# Designing a minibinder against a Mariprofundus response regulator receiver domain-containing protein

Target sequence: MALFHHVEDSKPLCELFSEIMRLFGHEIISFSNGLKYLEYIEDEEAACPVAVFTDIDMPVMDGYEMIEKVIGRYPNRLIVVLSAHAERGNVNEIHVFQHVDKPFQASSLEKLAKVLIAKKLSLGASADLLNV

Starting binder, 93 residues: NDLLDEIEVVLKKILKMMRRILNSPDFDPRDVFIYDQIANAFFFLFRRFQRLMYDDDDDDDDDEDRRRPRRQRRLGRLKRRFYRFFRRRRRRA

Modelled complex:
């Protein structure tokens, strides 16, 4: 069982993502915009996720702006961007572990979660005890 | 068995999500994109459900012969329910 964070302004997509990931045995905390997410992670007792899944085109705060602030606080945080292929830019890709094109397949999420868990364990073995 | 029940619950929730989107009075191009995402997830999970129903040969042997016909009938009923939903929507379009 692993914890993931998810930032998505579409309520149906939030529900879908949560149901799929929980079915795969994972725990999800979802946020409707980037500002709410940033407020959550400012709490020192906020749970440390394996990775953060986020949309880019969100109201209130641009997803890349959110990513920049997340990485500024947690430089090793794994970020997965869920975006339409035509919206991919080369700016700020240095902070993104992986882009996933929309519409994405549930099988791709299952495989990616396993990859993210393995990567997180590798990073934890070398450096990071902060949010434990 | 627990996994099959969990997948079936999720499939029913997904079908409900799809119904809510199609019945929205403000259906727009963004809703089509969201609907397609949800539908892809439905078909992936449904195929996984089918595989588990057919490939469950490693159960305990006490009630194995009796459980196989029940599982196939359960799958058949579920399959017809979901296909009827999709056929009905296509015919109206």
């Amino acid at each position: 069982m692993a914890l993931f964070h998810h930032v998505e302004d579409s309520k149906p997509l939030c529900e879908l993502f949560s149901e799929i990931m929980r079915l795969f045995g994972h725990e999800i905390i979802s946020f409707s915009n980037g500002l709410k997410y940033l407020e959550y992670i400012e709490d020192e007792e906020a749970a440390c996720p394996v990775a953060v899944f986020t949309d880019i085109d969100m109201p209130v705060m641009d997803g890349y702006e959110m990513i920049e602030k997340v990485i500024g606080r947690y430089p090793n945080r794994l970020i997965v961007v869920l975006s339409a292929h035509a919206e991919r830019g080369n700016v700020n890709e240095i902070h993104v572990f992986q882009h996933v094109d929309k519409p994405f397949q549930a099988s791709s999420l299952e495989k990616l979660a396993k990859v993210l868990i393995a990567k997180k364990l590798s990073l934890g073995a070398s450096a990071d005890l902060l949010n434990v | 068995n627990d996994l099959l029940d969990e997948i079936e619950v999720v499939l029913k929730k997904i079908l409900k999500m799809m119904r809510r989107i199609l019945n929205s009075p403000d259906f727009d191009p963004r809703d089509v994109f969201i609907y397609d995402q949800i539908a892809n997830a439905f078909f992936f999970l449904f195929r996984r459900f089918q595989r588990l129903m057919y490939d469950d040969d490693d159960d305990d042997d006490d009630d194995e012969d009796r459980r196989r016909p029940r599982r196939q009938r359960r799958l058949g009923r579920l399959k017809r329910r979901f296909y009827r939903f999709f056929r009905r929507r296509r015919r109206r379009a």

The site on this Mariprofundus protein centred on a helical stretch carrying P12, L13, L16, I20, L23 and F24, with the acidic E15 and E19 alongside. Loop residues D9, S10, P103, F104 and Q105 and helical residues A106, S107 and E110 completed it. The binder met this surface with its first two helices.

Every structure here was computed, and each gain, loss or lack of change in affinity was an estimate from computation, never a measurement. Each variant was compared with the parent sequence, meaning the best design up to that point. All swaps were in the binder.

## Helix 1 beside target E19 and L23

The first variant combined I7R and V10T, and predicted affinity decreased. In the parent sequence, I7 packed against target L23, while V10 only grazed target E19. The variant had no reliable modelled pose, so its contacts were unknown. Placing charged arginine against a leucine may have been costly, although the more polar threonine could also have contributed.

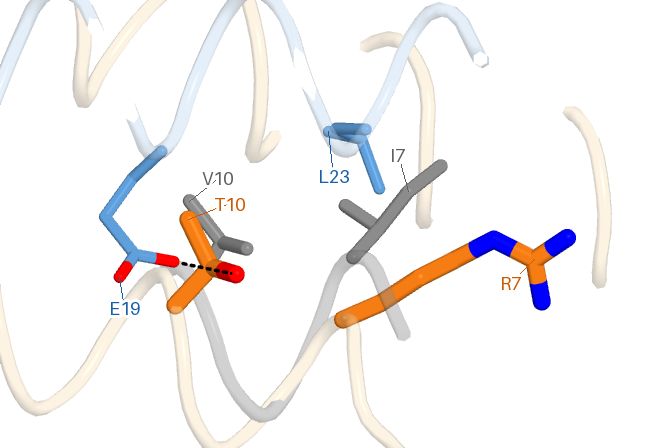
Swaps I7R and V10T near target E19 and L23, with old side chains in gray, new ones in orange and target residues in blue. Each close-up shows one of several predicted models, with close polar atoms joined by dashes; the discussion ignores those that don't recur across predictions.

E6W with V10R also lowered predicted affinity. E6 had brushed target L23, and V10 had brushed target E19. Arginine might in principle pair with that glutamate, but no dependable pose emerged to show it. Both new side chains were much larger, so crowding was one possibility.

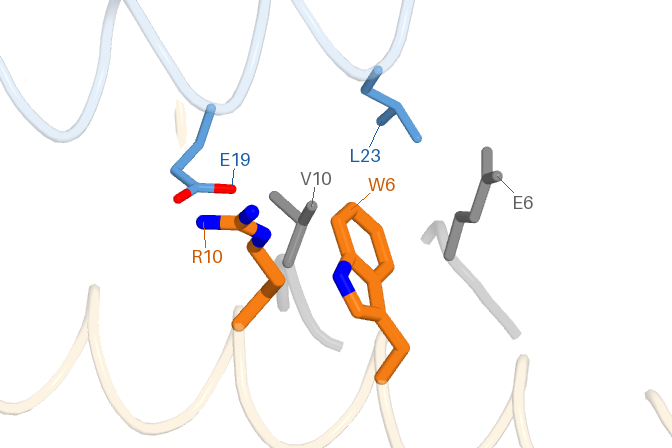
Swaps V10R and E6W near target E19 and L23, with the variant laid onto the parent's pose.

## The salt bridges and the target L23 patch

Predicted affinity fell with R20K and R30A. R20 had formed a salt bridge with target E15, whereas R30 had no consistent partner on the target. Lysine keeps the positive charge, but it is shorter and lacks arginine's broad hydrogen-bonding group. That may have mattered, though the variant could not be placed with confidence and neither swap was tested alone.

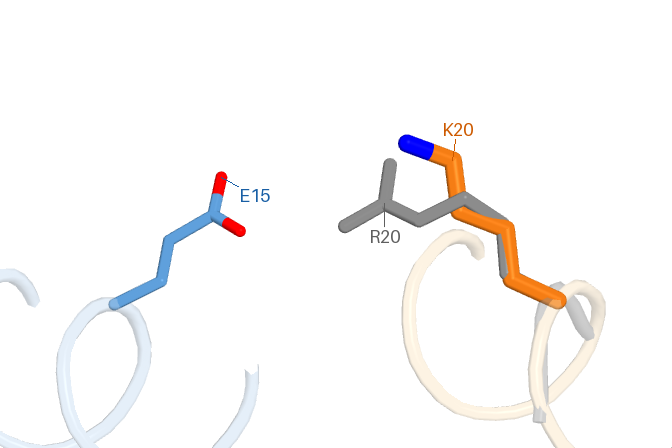
Swap R20K beside target E15.

Pairing K13M with L45F brought a decrease in predicted affinity. K13 had both lain against target E19 and formed a salt bridge with it, and methionine cannot supply that charge. On helix 2, L45 had packed against target L23, where a rigid aromatic ring might fit less well. With the pose uncertain, either explanation remained open.

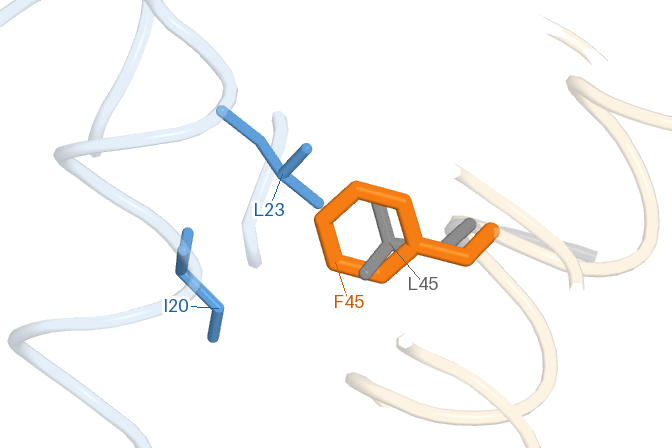
Swap L45F beside target I20 and L23.

R20K, D36S and L45Q together produced a large decrease in predicted affinity, again without a reliable pose. D36 had made no lasting target contact. The other swaps altered the partner of target E15 and put a polar amide where leucine had covered target L23. Disturbing both a charge pair and a nonpolar contact could account for the size of the drop.

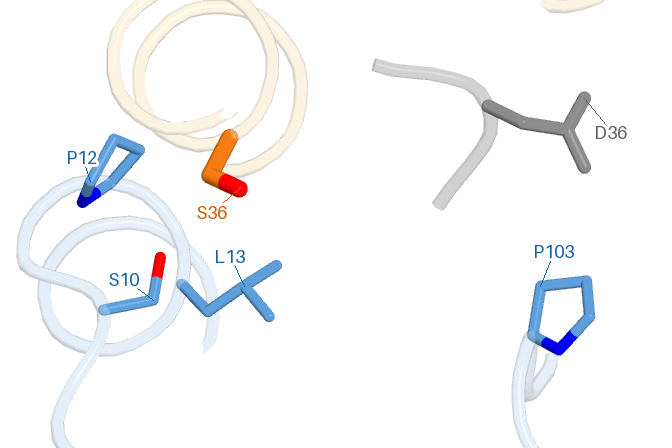
Swap D36S with target S10, P12, L13 and P103, the variant laid onto the parent's pose.

## Helix 1 at target P12

With M17N and I21M, predicted affinity increased. M17 had rested on target E15 and L16. N17 instead packed against target P12 and formed a hydrogen bond to its backbone. M21 also packed on that proline, which I21 had hardly reached, perhaps because methionine is longer and more flexible.

Elsewhere, binder V10 gained packing on target L23 and binder D36 on target P103, while binder I38 lost its close contact with target L16. Better coverage of P12 was a plausible source of the gain, though the swaps could not be separated. Both were carried forward in the new parent sequence.

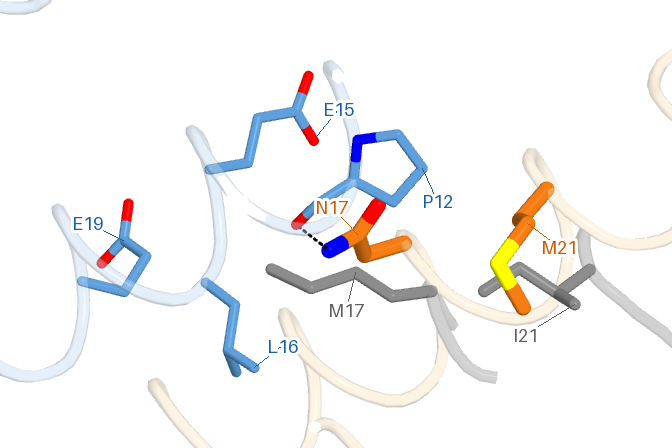
Swaps M17N and I21M among target P12, E15, L16 and E19.

## Helix 2 along target F24 and residues 103 to 110

I38T plus F44Y sharply decreased predicted affinity. I38 now touched target L16 only lightly, but F44 sat against target F24, A106 and S107. Each swap introduced a hydroxyl into a nonpolar side chain, which can be costly if the group is buried without a partner. No trustworthy pose was available to check this.

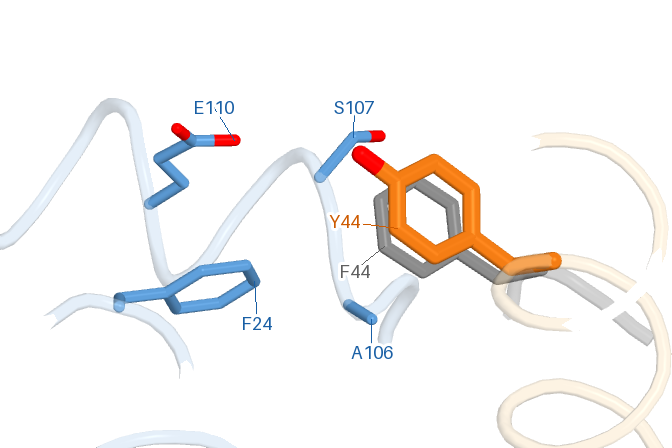
Swap F44Y among target F24, A106, S107 and E110.

Predicted affinity was essentially unchanged by E6D and F33H. D6 grazed target L23 just as E6 had. F33 had packed on target P103 in this parent, whereas H33 made no consistent target contact. That packing therefore seemed dispensable, unless the other swap offset its loss. The parent sequence was retained.

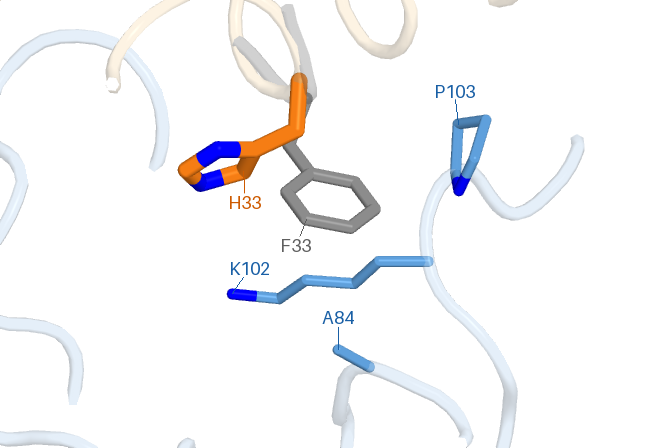
Swap F33H near target A84, K102 and P103.

The combination of M21I and F44Y decreased predicted affinity. I21 still packed on target P12, and binder I38 regained its packing on target L16. Y44 kept the contacts with target A106 and S107 but lost the one with target F24. Since both tyrosine variants fared worse, the added hydroxyl may have kept the ring from settling against F24. The return to isoleucine at position 21 could also have played a part.

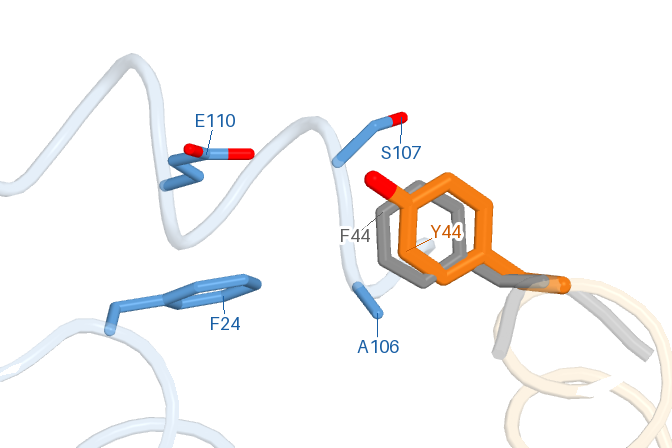
Swap F44Y beside target F24, A106, S107 and E110.

A large fall in predicted affinity followed I38V with F44R. Valine shortened a side chain that only just reached target L16. Arginine replaced the ring that had contacted target F24, A106 and S107 with a flexible, charged chain. The pose was unresolved, but the result fitted the idea that position 44 needed a nonpolar aromatic surface.

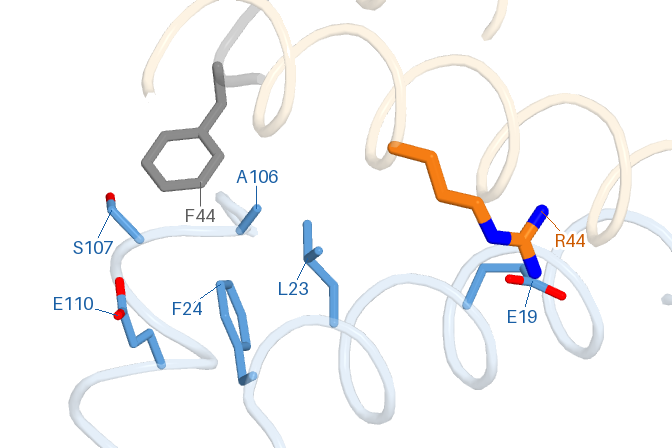
Swap F44R with target E19, L23, F24, A106, S107 and E110, the variant laid onto the parent's pose.

For R20K, F33W and R48F, predicted affinity decreased steeply and the binder could not be confidently positioned. R48 had formed a salt bridge with target E110, which phenylalanine cannot do. The same variant changed the partner of target E15 and enlarged the ring next to target P103. Every variant containing R20K had scored below its parent, but always in the company of other swaps.

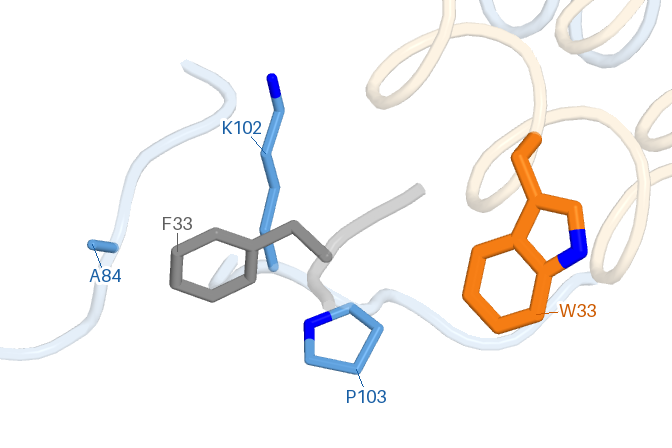
Swap F33W near target A84, K102 and P103, with the variant laid onto the parent's pose.

## Around target P12 and P103

N17W with F33E greatly reduced predicted affinity, leaving no dependable pose. Tryptophan replaced the compact asparagine that had packed on target P12 and hydrogen-bonded to its backbone, and it may have been too bulky there. Glutamate put a charge where F33 had lain against target P103. The earlier tolerance of histidine suggested that losing this contact was not the whole explanation.

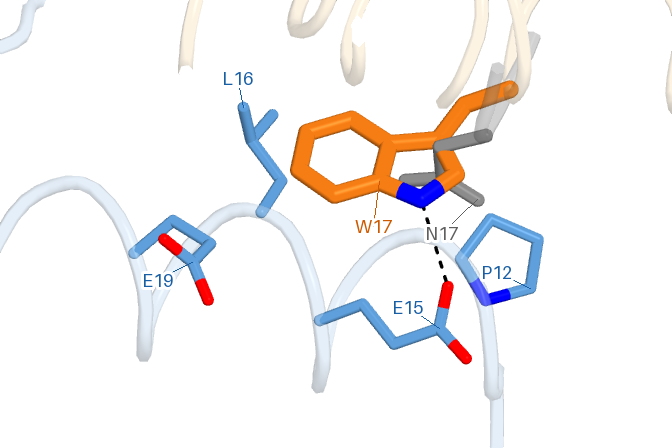
Swap N17W among target P12, E15, L16 and E19.

N17L, M18I and N40L gave a large increase in predicted affinity. L17 gave up the backbone hydrogen bond but packed on both target P12 and E15. L40 packed on target P103, where N40 had only skimmed P103 and F104. Neither methionine nor isoleucine at position 18 made steady contact with the target. Binder R30 also gained a salt bridge with target D9, while binder D36 lost its packing on target P103.

Leucine suits the nonpolar face of a proline ring and favors a helix more than asparagine does. Both properties may have helped, although no single swap could be credited. The hydrogen bond at position 17 was evidently not essential. All three swaps were carried forward in the parent sequence.

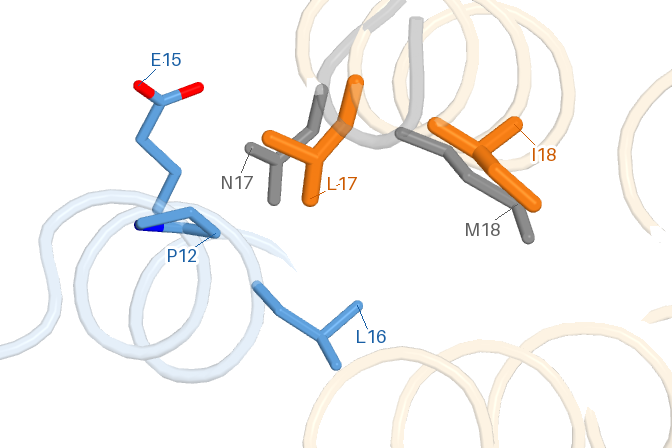
Swaps N17L and M18I near target P12, E15 and L16.

## Target L16 and the periphery

Predicted affinity dropped heavily with I14V, M21V and V32I. I14 had packed on target L16 and M21 on target P12, while V32 had no regular target contact. The shorter valines may have left gaps at both places, though no reliable pose confirmed this.

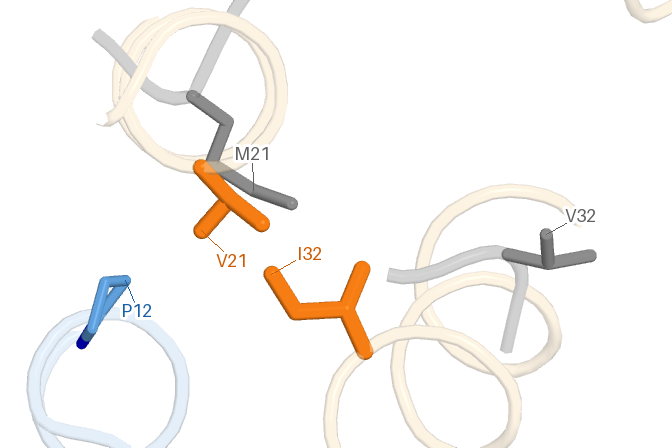
Swaps M21V and V32I, shown with target P12.

I38L combined with R67G caused a large decrease in predicted affinity, and the pose was uncertain. I38 had barely reached target L16, and R67, in helix 3, had no steady target contact. These contacts did not explain the loss. Altered packing within the binder, or a helix loosened by glycine, might have been responsible.

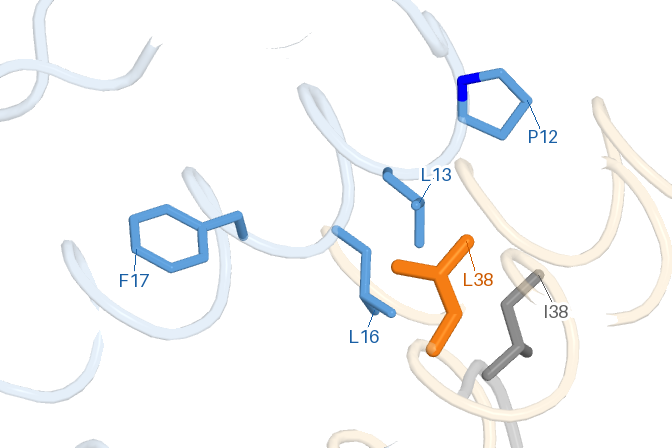
Swap I38L with target P12, L13, L16 and F17, the variant laid onto the parent's pose.

E6A and E64S likewise decreased predicted affinity by a wide margin, with no trustworthy pose. E6 had only brushed target L23, and E64 in helix 3 had no consistent target partner. Both swaps removed negative charge, but the contacts offered no clear reason for so large an effect.

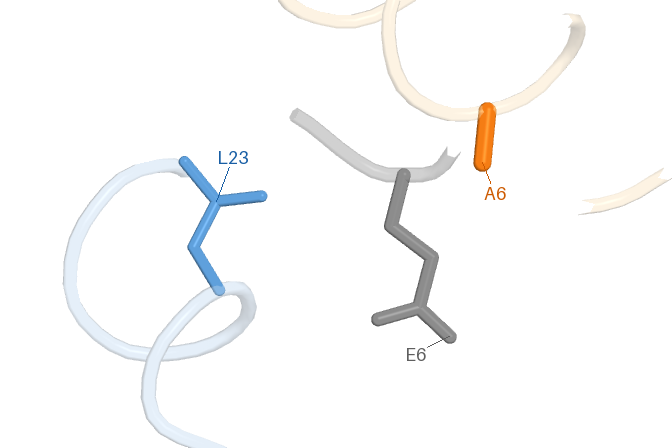
Swap E6A beside target L23.

## The best design and what the predictions favored

The best design overall came from the N17L, M18I and N40L variant: NDLLDEIEVVLKKILKLIRRMLNSPDFDPRDVFIYDQIALAFFFLFRRFQRLMYDDDDDDDDDEDRRRPRRQRRLGRLKRRFYRFFRRRRRRA

It differed from the start by M17L, M18I, I21M and N40L. Its predicted affinity was far higher, and its interface was modelled with confidence.

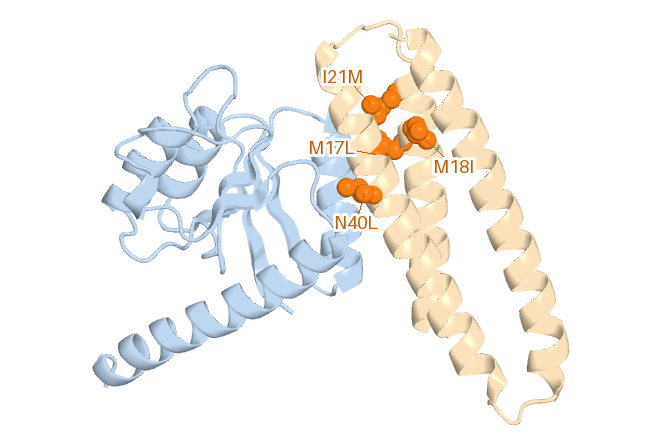
The final complex, with the target in pale blue, the binder in pale orange and side chains that differ from the start as orange spheres.

The predictions favored a continuous nonpolar face on the binder. I7, V10 and L45 covered target L23, with L45 also reaching target I20. Binder I14 and A41 met target L16, and binder I34 met target L13. Medium-sized nonpolar side chains suited the target's prolines, with L17 and M21 on P12 and L40 on P103. Phenylalanine was preferred at position 44, against target F24, A106 and S107.

Polar contacts bordered that face. Binder K13, R20, R30 and R48 paired with target E19, E15, D9 and E110, respectively, favoring long, positively charged side chains at those positions. Binder Q37 packed on target L13, P103 and F104 and hydrogen-bonded to the F104 backbone, although it and A41 and I34 were never varied.

Because swaps always came in groups, the cautions were tentative. The predictions argued against polar or charged replacements at binder positions 7, 44 and 45, tryptophan at 17, and shorter side chains at 14 and 21. They also discouraged removing the salt bridges or exchanging R20 for lysine. Even I38, with little target contact, appeared best left alone, since every variant that changed it had much lower predicted affinity.